The target is ribonuclease H from Pseudomonadota.

Target sequence: MPDLFAYTDGACSGNPGPGGWGAVLIARDGDAVVKERNLKGGEAHTTNNRMELLAAINALEALVGPSTLTVVTDSSYVKDGITKWIYGWKAKGWKKKGGEIKNIDLWQRLDAARDRHDVTWKWVKGHAGHPENERADELARAGMAPFKR

Starting binder sequence: MKEVALEIQARFKTDDAGYDFMSVFENIQDPELKAEYLRRAAEVKSDEEVMRLAAEFERRGAAQ

Predicted structure:
Amino acid sequence: MPDLFAYTDGACSGNPGPGGWGAVLIARDGDAVVKERNLKGGEAHTTNNRMELLAAINALEALVGPSTLTVVTDSSYVKDGITKWIYGWKAKGWKKKGGEIKNIDLWQRLDAARDRHDVTWKWVKGHAGHPENERADELARAGMAPFKR
Amino acid sequence: MKEVALEIQARFKTDDAGYDFMSVFENIQDPELKAEYLRRAAEVKSDEEVMRLAAEFERRGAAQ
């Protein structure tokens, strides 16, 4: 069976401000790419963290049936949230000490989306020249472009 | 700069402090403001202090 990957990235030109998200869905047989799908979107008034979350959410929601895949992100916010923080939030009824859980609407949506699949999360430092990571970044910026200015 | 942020995050005892720190860090777009945030975060001594610092920079970052 091919290995499935989702390469995701968010971009934002302000805090808040115009933002975009991108995702590249790739099926590989060994080193060979056998299928590829590009996704993107944007919003006029958002934050980087929301765009990073939406990139992962949309990649997972785009899958037709239950799948096994690796989701790649360079966002420590997304990685730590979905692998660590979310369990404490859920155990406490979606609450934390010291204030509100920001972006709770998207955290709940991401939790539901990942539960439909067998997801491995891979965190990467930047886009060290890998074509798929660079393409996800390009998609995020392209998704943002209609909303800038 | 992400490497420094990860080292700082690893120092906090609670998930709530880590969440507050990282959520603000990754939203800041201005590189100079981001660098100032990290320099000051490196000097805090408690989870409570970093949560107050995060609140300060959330306000300052929103004015980018």

All structures and binding effects described here are inferred by computation, and none is measured.

## Mutant 1: Met51Phe

Met51Phe makes the binder much less likely to bind, by the model, than the starting design, which serves as the reference until a mutant improves on it. Met51, in the binder's fourth helix, only grazes the target loop at Lys97 and Gly98. With phenylalanine, no reliable complex is predicted. A rigid ring may be harder to accommodate than a flexible chain, but such slight contact does not explain so large a loss.

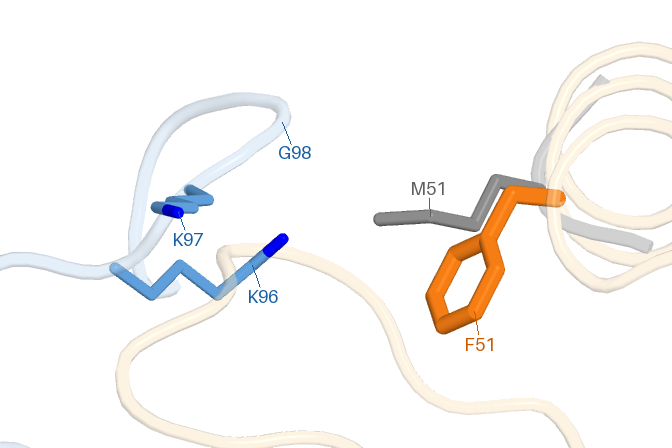
Met51Phe is overlaid on the reference pose near target Lys96, Lys97 and Gly98, with the old side chain gray, the new one orange and target residues blue. The close-ups each come from a single predicted structure, whose polar contacts are dashed; only those that persist from model to model count as bonds in the text.

## Mutant 2: Asp16Leu

With Asp16Leu, modelled binding becomes far less likely. Asp16, in the binder's second helix, rests against target Lys97 and hydrogen-bonds to its backbone. Leucine has neither a polar side chain nor a charge to complement this lysine-rich loop, which may be why the mutant finds no dependable placement.

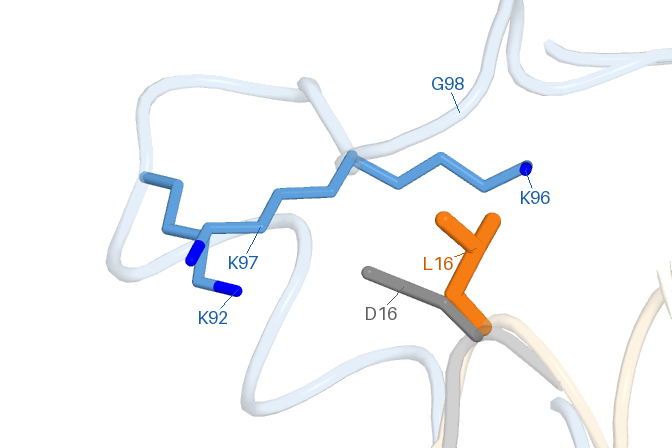
Asp16Leu is overlaid on the reference pose beside target Lys92, Lys96, Lys97 and Gly98.

## Mutant 3: Asp16Thr

Asp16Thr also sharply lowers the predicted chance of binding, and the position of the binder is again uncertain. Threonine can hydrogen-bond, but it is neutral and branches close to the backbone. Taken with leucine, it suggests that the loop around target Lys97 calls for the charge or geometry of aspartate.

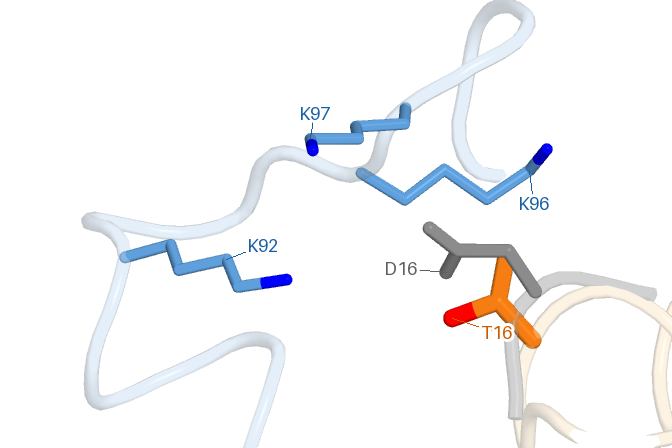
Asp16Thr is overlaid on the reference pose beside target Lys92, Lys96 and Lys97.

## Mutant 4: Gly61His

The model finds Gly61His much less likely to bind. Gly61, near the end of the binder's fourth helix, brushes target Asn15. Histidine adds a ring where there was no side chain, and no convincing complex emerges, perhaps because space here is limited.

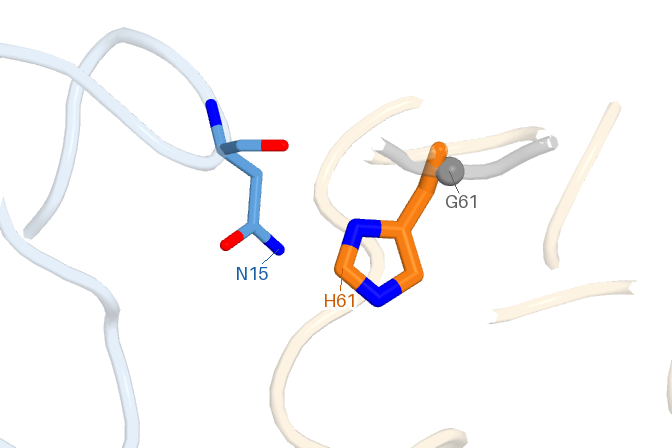
Gly61His is shown with target Asn15.

## Mutant 5: Ser23Thr

Ser23Thr is far less likely to bind in the prediction. Ser23, in the binder's second helix, lies against target Tyr77 and makes a backbone hydrogen bond with target Asn49. Threonine keeps the hydroxyl, yet the mutant cannot be placed with confidence. Its branching may crowd the site or destabilize the helix.

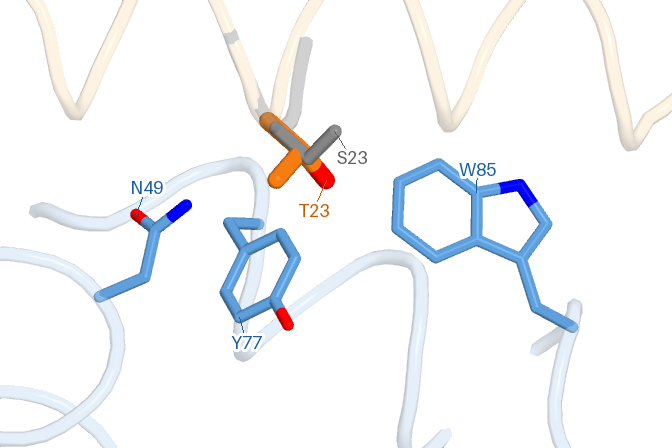
Ser23Thr is overlaid on the reference pose among target Asn49, Tyr77 and Trp85.

## Mutant 6: Gln9Leu

For Gln9Leu, the computed likelihood of binding falls steeply. Gln9, in the binder's first helix, hydrogen-bonds to target Asp80. Leucine cannot do so and would put a nonpolar group near a carboxylate, a plausible reason why no clear binding arrangement remains.

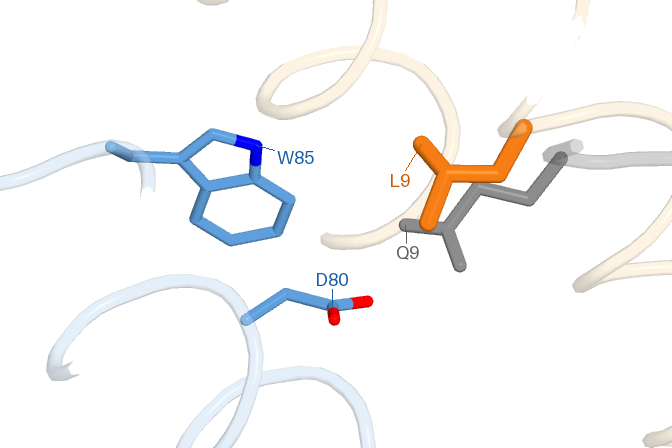
Gln9Leu is shown with target Asp80 and Trp85.

## Mutant 7: Ser23His

Ser23His makes binding far more likely, by the model, and becomes the reference. His23 retains the backbone hydrogen bond with target Asn49 and the contact with Tyr77. It also forms new hydrogen bonds to both and reaches target Lys102. The imidazole offers a flat surface and polar nitrogens without threonine's branching next to the backbone, which probably suits this partly aromatic, partly polar site. Binder Glu26 loses its packing against target Ser76, at no evident cost.

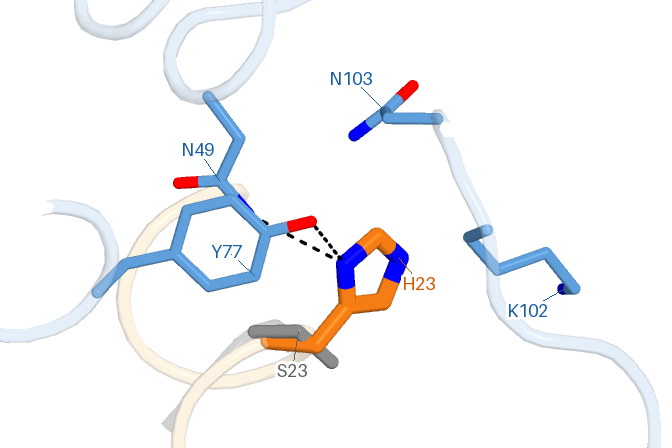
Ser23His is shown among target Asn49, Tyr77, Lys102 and Asn103.

## Mutant 8: Tyr19Ile

Tyr19Ile leaves the binder much less likely to bind in the model. Tyr19, in the second helix, nestles among target Tyr77, Trp85, Trp89 and Lys96, and hydrogen-bonds to Tyr77 and the backbone of Lys102. Isoleucine is hydrophobic but lacks the reach, the ring and the hydroxyl. The absence of a credible complex suggests that tyrosine acts as an anchor.

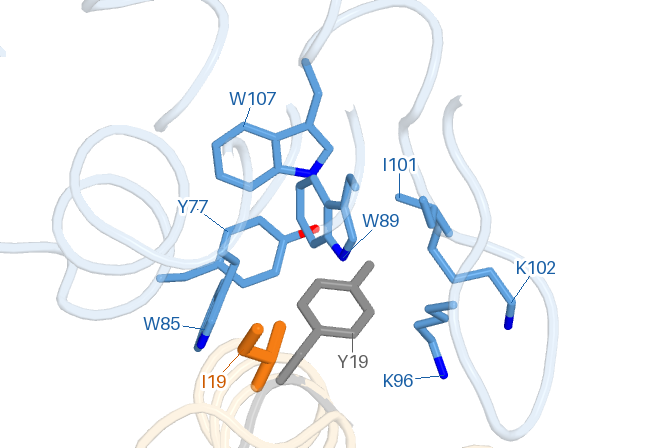
Tyr19Ile is overlaid on the reference pose among target Tyr77, Trp85, Trp89, Lys96 and Lys102.

## Mutant 9: Glu3Thr + Tyr19Leu

Together, Glu3Thr + Tyr19Leu greatly reduce the predicted likelihood of binding. Glu3, in the binder's first helix, lies against target Lys125 and forms a salt bridge with it, which threonine cannot supply. Leucine, like isoleucine, lacks the ring and hydroxyl that Tyr19 brings to the target's aromatic pocket. No reliable placement is found, and the effects of the replacements cannot be separated.

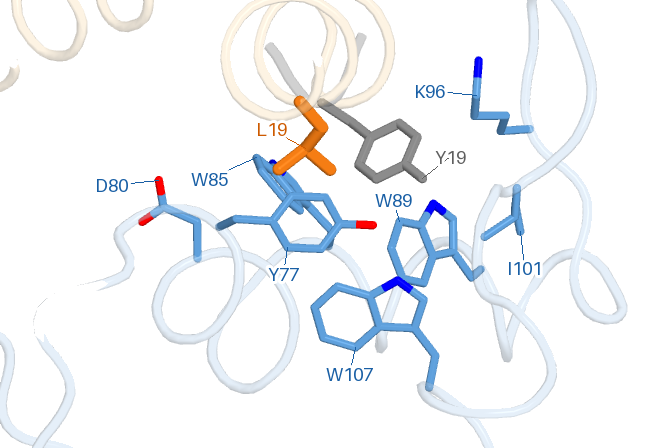
Tyr19Leu is overlaid on the reference pose among target Tyr77, Trp85, Trp89, Lys96 and Trp107.

## Mutant 10: Leu6Glu

By the model, Leu6Glu is far less likely to bind. Leu6, in the binder's first helix, sits against Trp123 on a target strand. Glutamate brings a charge to this nonpolar contact, and the cost of shielding it from water may explain why the complex is no longer well defined.

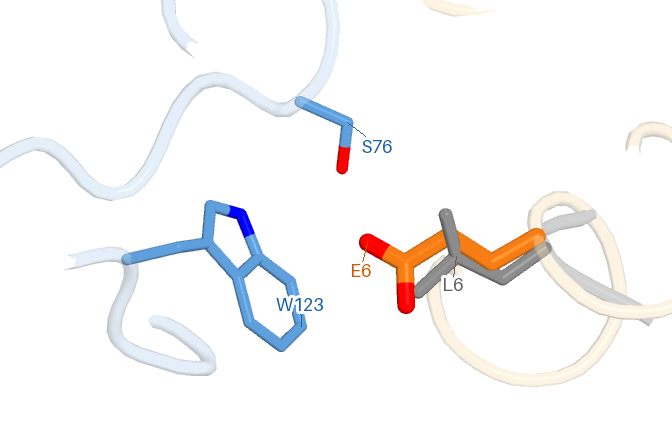
Leu6Glu is overlaid on the reference pose beside target Ser76 and Trp123.

## Mutant 11: Gly61Ala

Gly61Ala is less likely to bind in the prediction, though the drop is milder than with histidine. Alanine, like glycine, only skims target Asn15, so the contacts offer no explanation. The trend with side-chain size is consistent with a shortage of room.

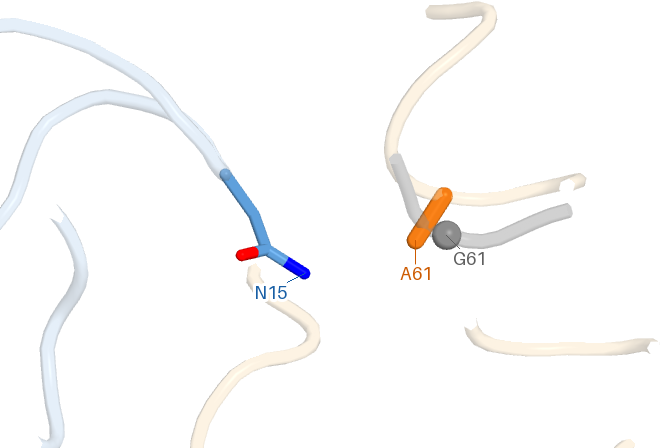
Gly61Ala is shown beside target Asn15.

## Mutant 12: Asn27Asp + Met51Phe

The pair Asn27Asp + Met51Phe is more likely to bind, by the model, and both replacements enter the reference. Asp27, in the binder's second helix, preserves asparagine's backbone hydrogen bond with target Asn15, along with its packing and hydrogen bonds at Asn49. Phe51 now leans against target Lys97 and Gly98, which methionine scarcely reached.

Elsewhere, binder Tyr19 gains packing and a hydrogen bond with target Trp107, and binder Glu26 hydrogen-bonds to target Ser76. The salt bridge from binder Lys2 to target Asp74 disappears, as does the packing of binder Glu3 and Met22 against target Lys125 and Ser76, respectively. Neither replacement can take the credit alone. Since Met51Phe was strongly unfavorable in the starting design, its effect may depend on His23, Asp27 or both.

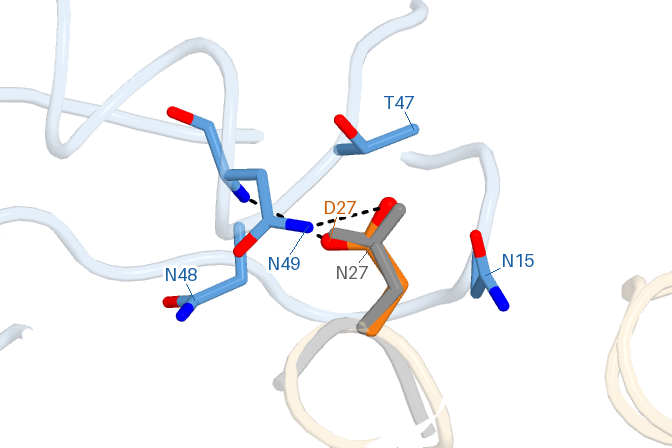
Asn27Asp is shown among target Asn15, Thr47, Asn48 and Asn49.

## Mutant 13: Gly61Ala

Applied to the new reference, Gly61Ala again makes modelled binding less likely. Gly61 now makes a backbone hydrogen bond with target Asn15, whereas alanine keeps only a glancing contact. The methyl group may prevent a close approach, although this bond cannot account for the earlier alanine result, where it was absent to begin with.

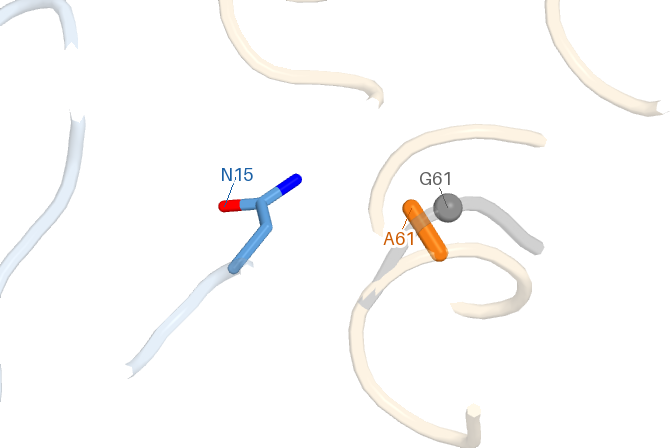
Gly61Ala is shown with target Asn15.

## Mutant 14: Lys2Arg

Lys2Arg is about as likely to bind as the reference, by the model, and is not retained. Lys2, at the start of the binder's first helix, has only marginal contact with target Asp74. Arginine keeps the positive charge and also brushes target Ser76, while binder Asp27 gains contact with target Thr47. Either basic residue appears adequate at this edge.

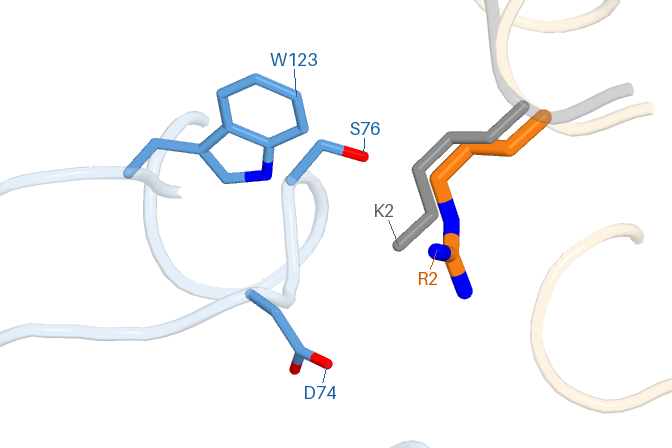
Lys2Arg is shown near target Asp74, Ser76 and Trp123.

## Mutant 15: Glu3Gln + His23Gln

With Glu3Gln + His23Gln, the predicted chance of binding drops sharply. Neutral Gln3 loses the salt bridge to target Lys125 and has no persistent partner. Gln23 still lies against target Tyr77 and Lys102 but lacks histidine's hydrogen bonds with Asn49 and Tyr77. Binder Tyr19 also loses its hold on target Trp107, and binder Asp15 its salt bridge to target Lys84. The erosion of polar contacts probably explains the result, though each replacement's share is unknown.

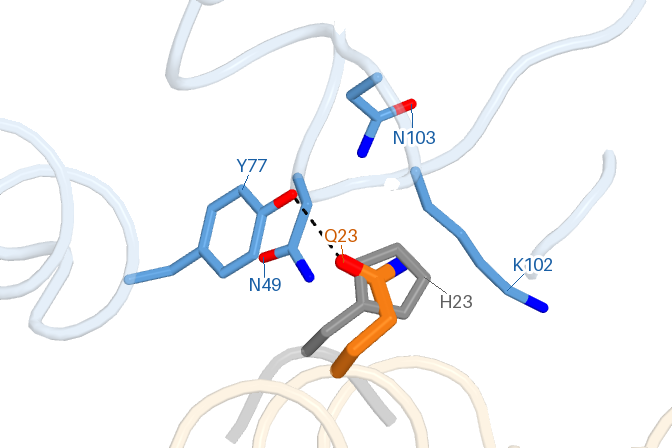
His23Gln is shown among target Asn49, Tyr77, Lys102 and Asn103.

## Mutant 16: Tyr19Val

The model makes Tyr19Val much less likely to bind. Tyr19 here engages target Trp107 as well as its earlier partners, and with valine no trustworthy complex is obtained. Like isoleucine and leucine, valine probably leaves the pocket underfilled and its hydrogen-bonding groups unsatisfied.

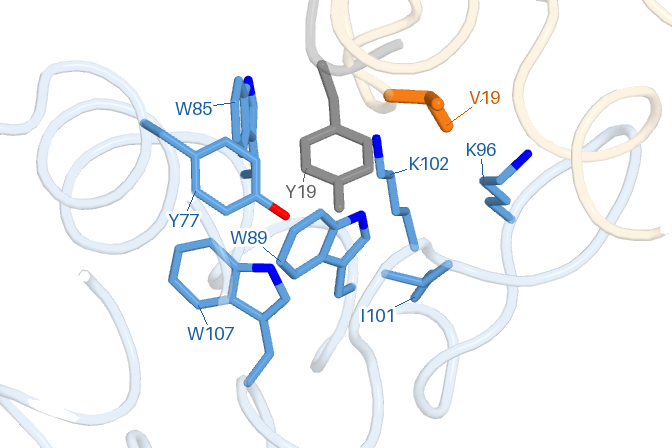
Tyr19Val is overlaid on the reference pose among target Tyr77, Trp85, Trp89, Lys96, Lys102 and Trp107.

## Mutant 17: Gly18Arg

Gly18Arg raises the modelled likelihood of binding and becomes the reference. Gly18, in the binder's second helix, hardly meets target Trp85, whereas arginine lies against it. A long chain ending in a flat, charged group is well suited to covering an indole ring, and replacing glycine may also steady the helix. The gain comes despite the loss of the salt bridge between binder Asp15 and target Lys84.

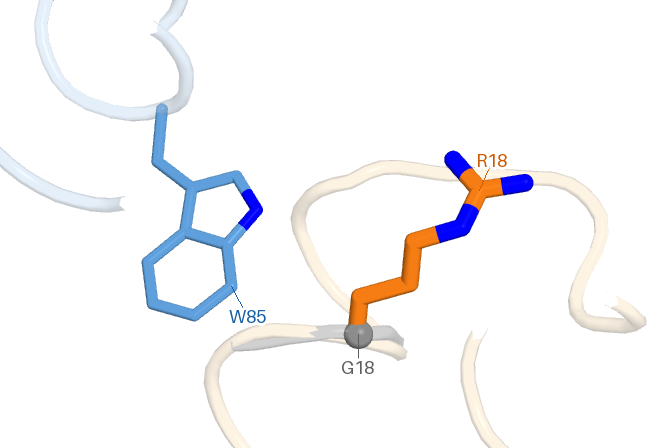
Gly18Arg is shown beside target Trp85.

## What the target asks of a binder

The best design carries Gly18Arg + Ser23His + Asn27Asp + Met51Phe. By the model, it is far more likely to bind than the starting design, and its interface is predicted with confidence.

Final binder sequence: MKEVALEIQARFKTDDARYDFMHVFEDIQDPELKAEYLRRAAEVKSDEEVFRLAAEFERRGAAQ

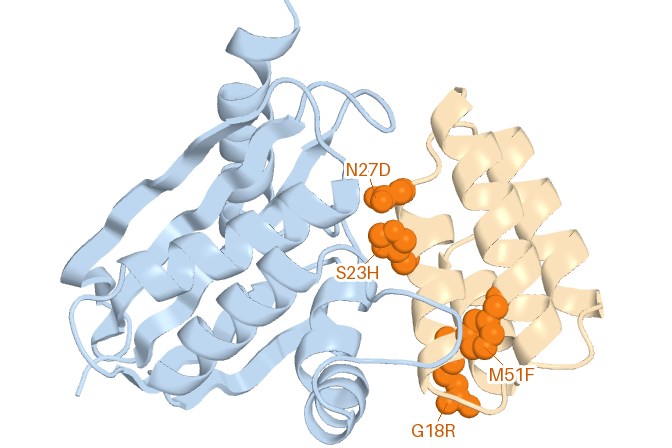
The final complex is shown with the target pale blue, the binder pale orange and the side chains that differ from the start as orange spheres.

The predictions favor an interface carried by the binder's second helix. Position 19 calls for tyrosine, which fills the pocket of target Tyr77, Trp85, Trp89 and Trp107 while forming hydrogen bonds. Histidine at 23 links target Asn49, Tyr77 and Lys102, and arginine at 18 joins binder Asp15 and Met22 in covering target Trp85. Binder Asp27 engages target Asn15, Asn48 and Asn49, while binder Phe51 rests against target Lys97 and Gly98, although these replacements are supported only as a pair.

Around this core, the modelled complex matches acidic side chains to the target's lysines: binder Asp16 to Lys92, Asp20 to Lys96, Glu58 to Lys102 and Glu3 to Lys125. Binder position 2 accepts lysine or arginine.

The predictions disfavor aliphatic residues at binder position 19, leucine or threonine at 16, and threonine at 23. They also argue against glutamate at 6 and leucine at 9, although neither position is among the final design's main contacts. At 61, beside target Asn15, they favor keeping glycine, since even alanine lowers the computed likelihood of binding.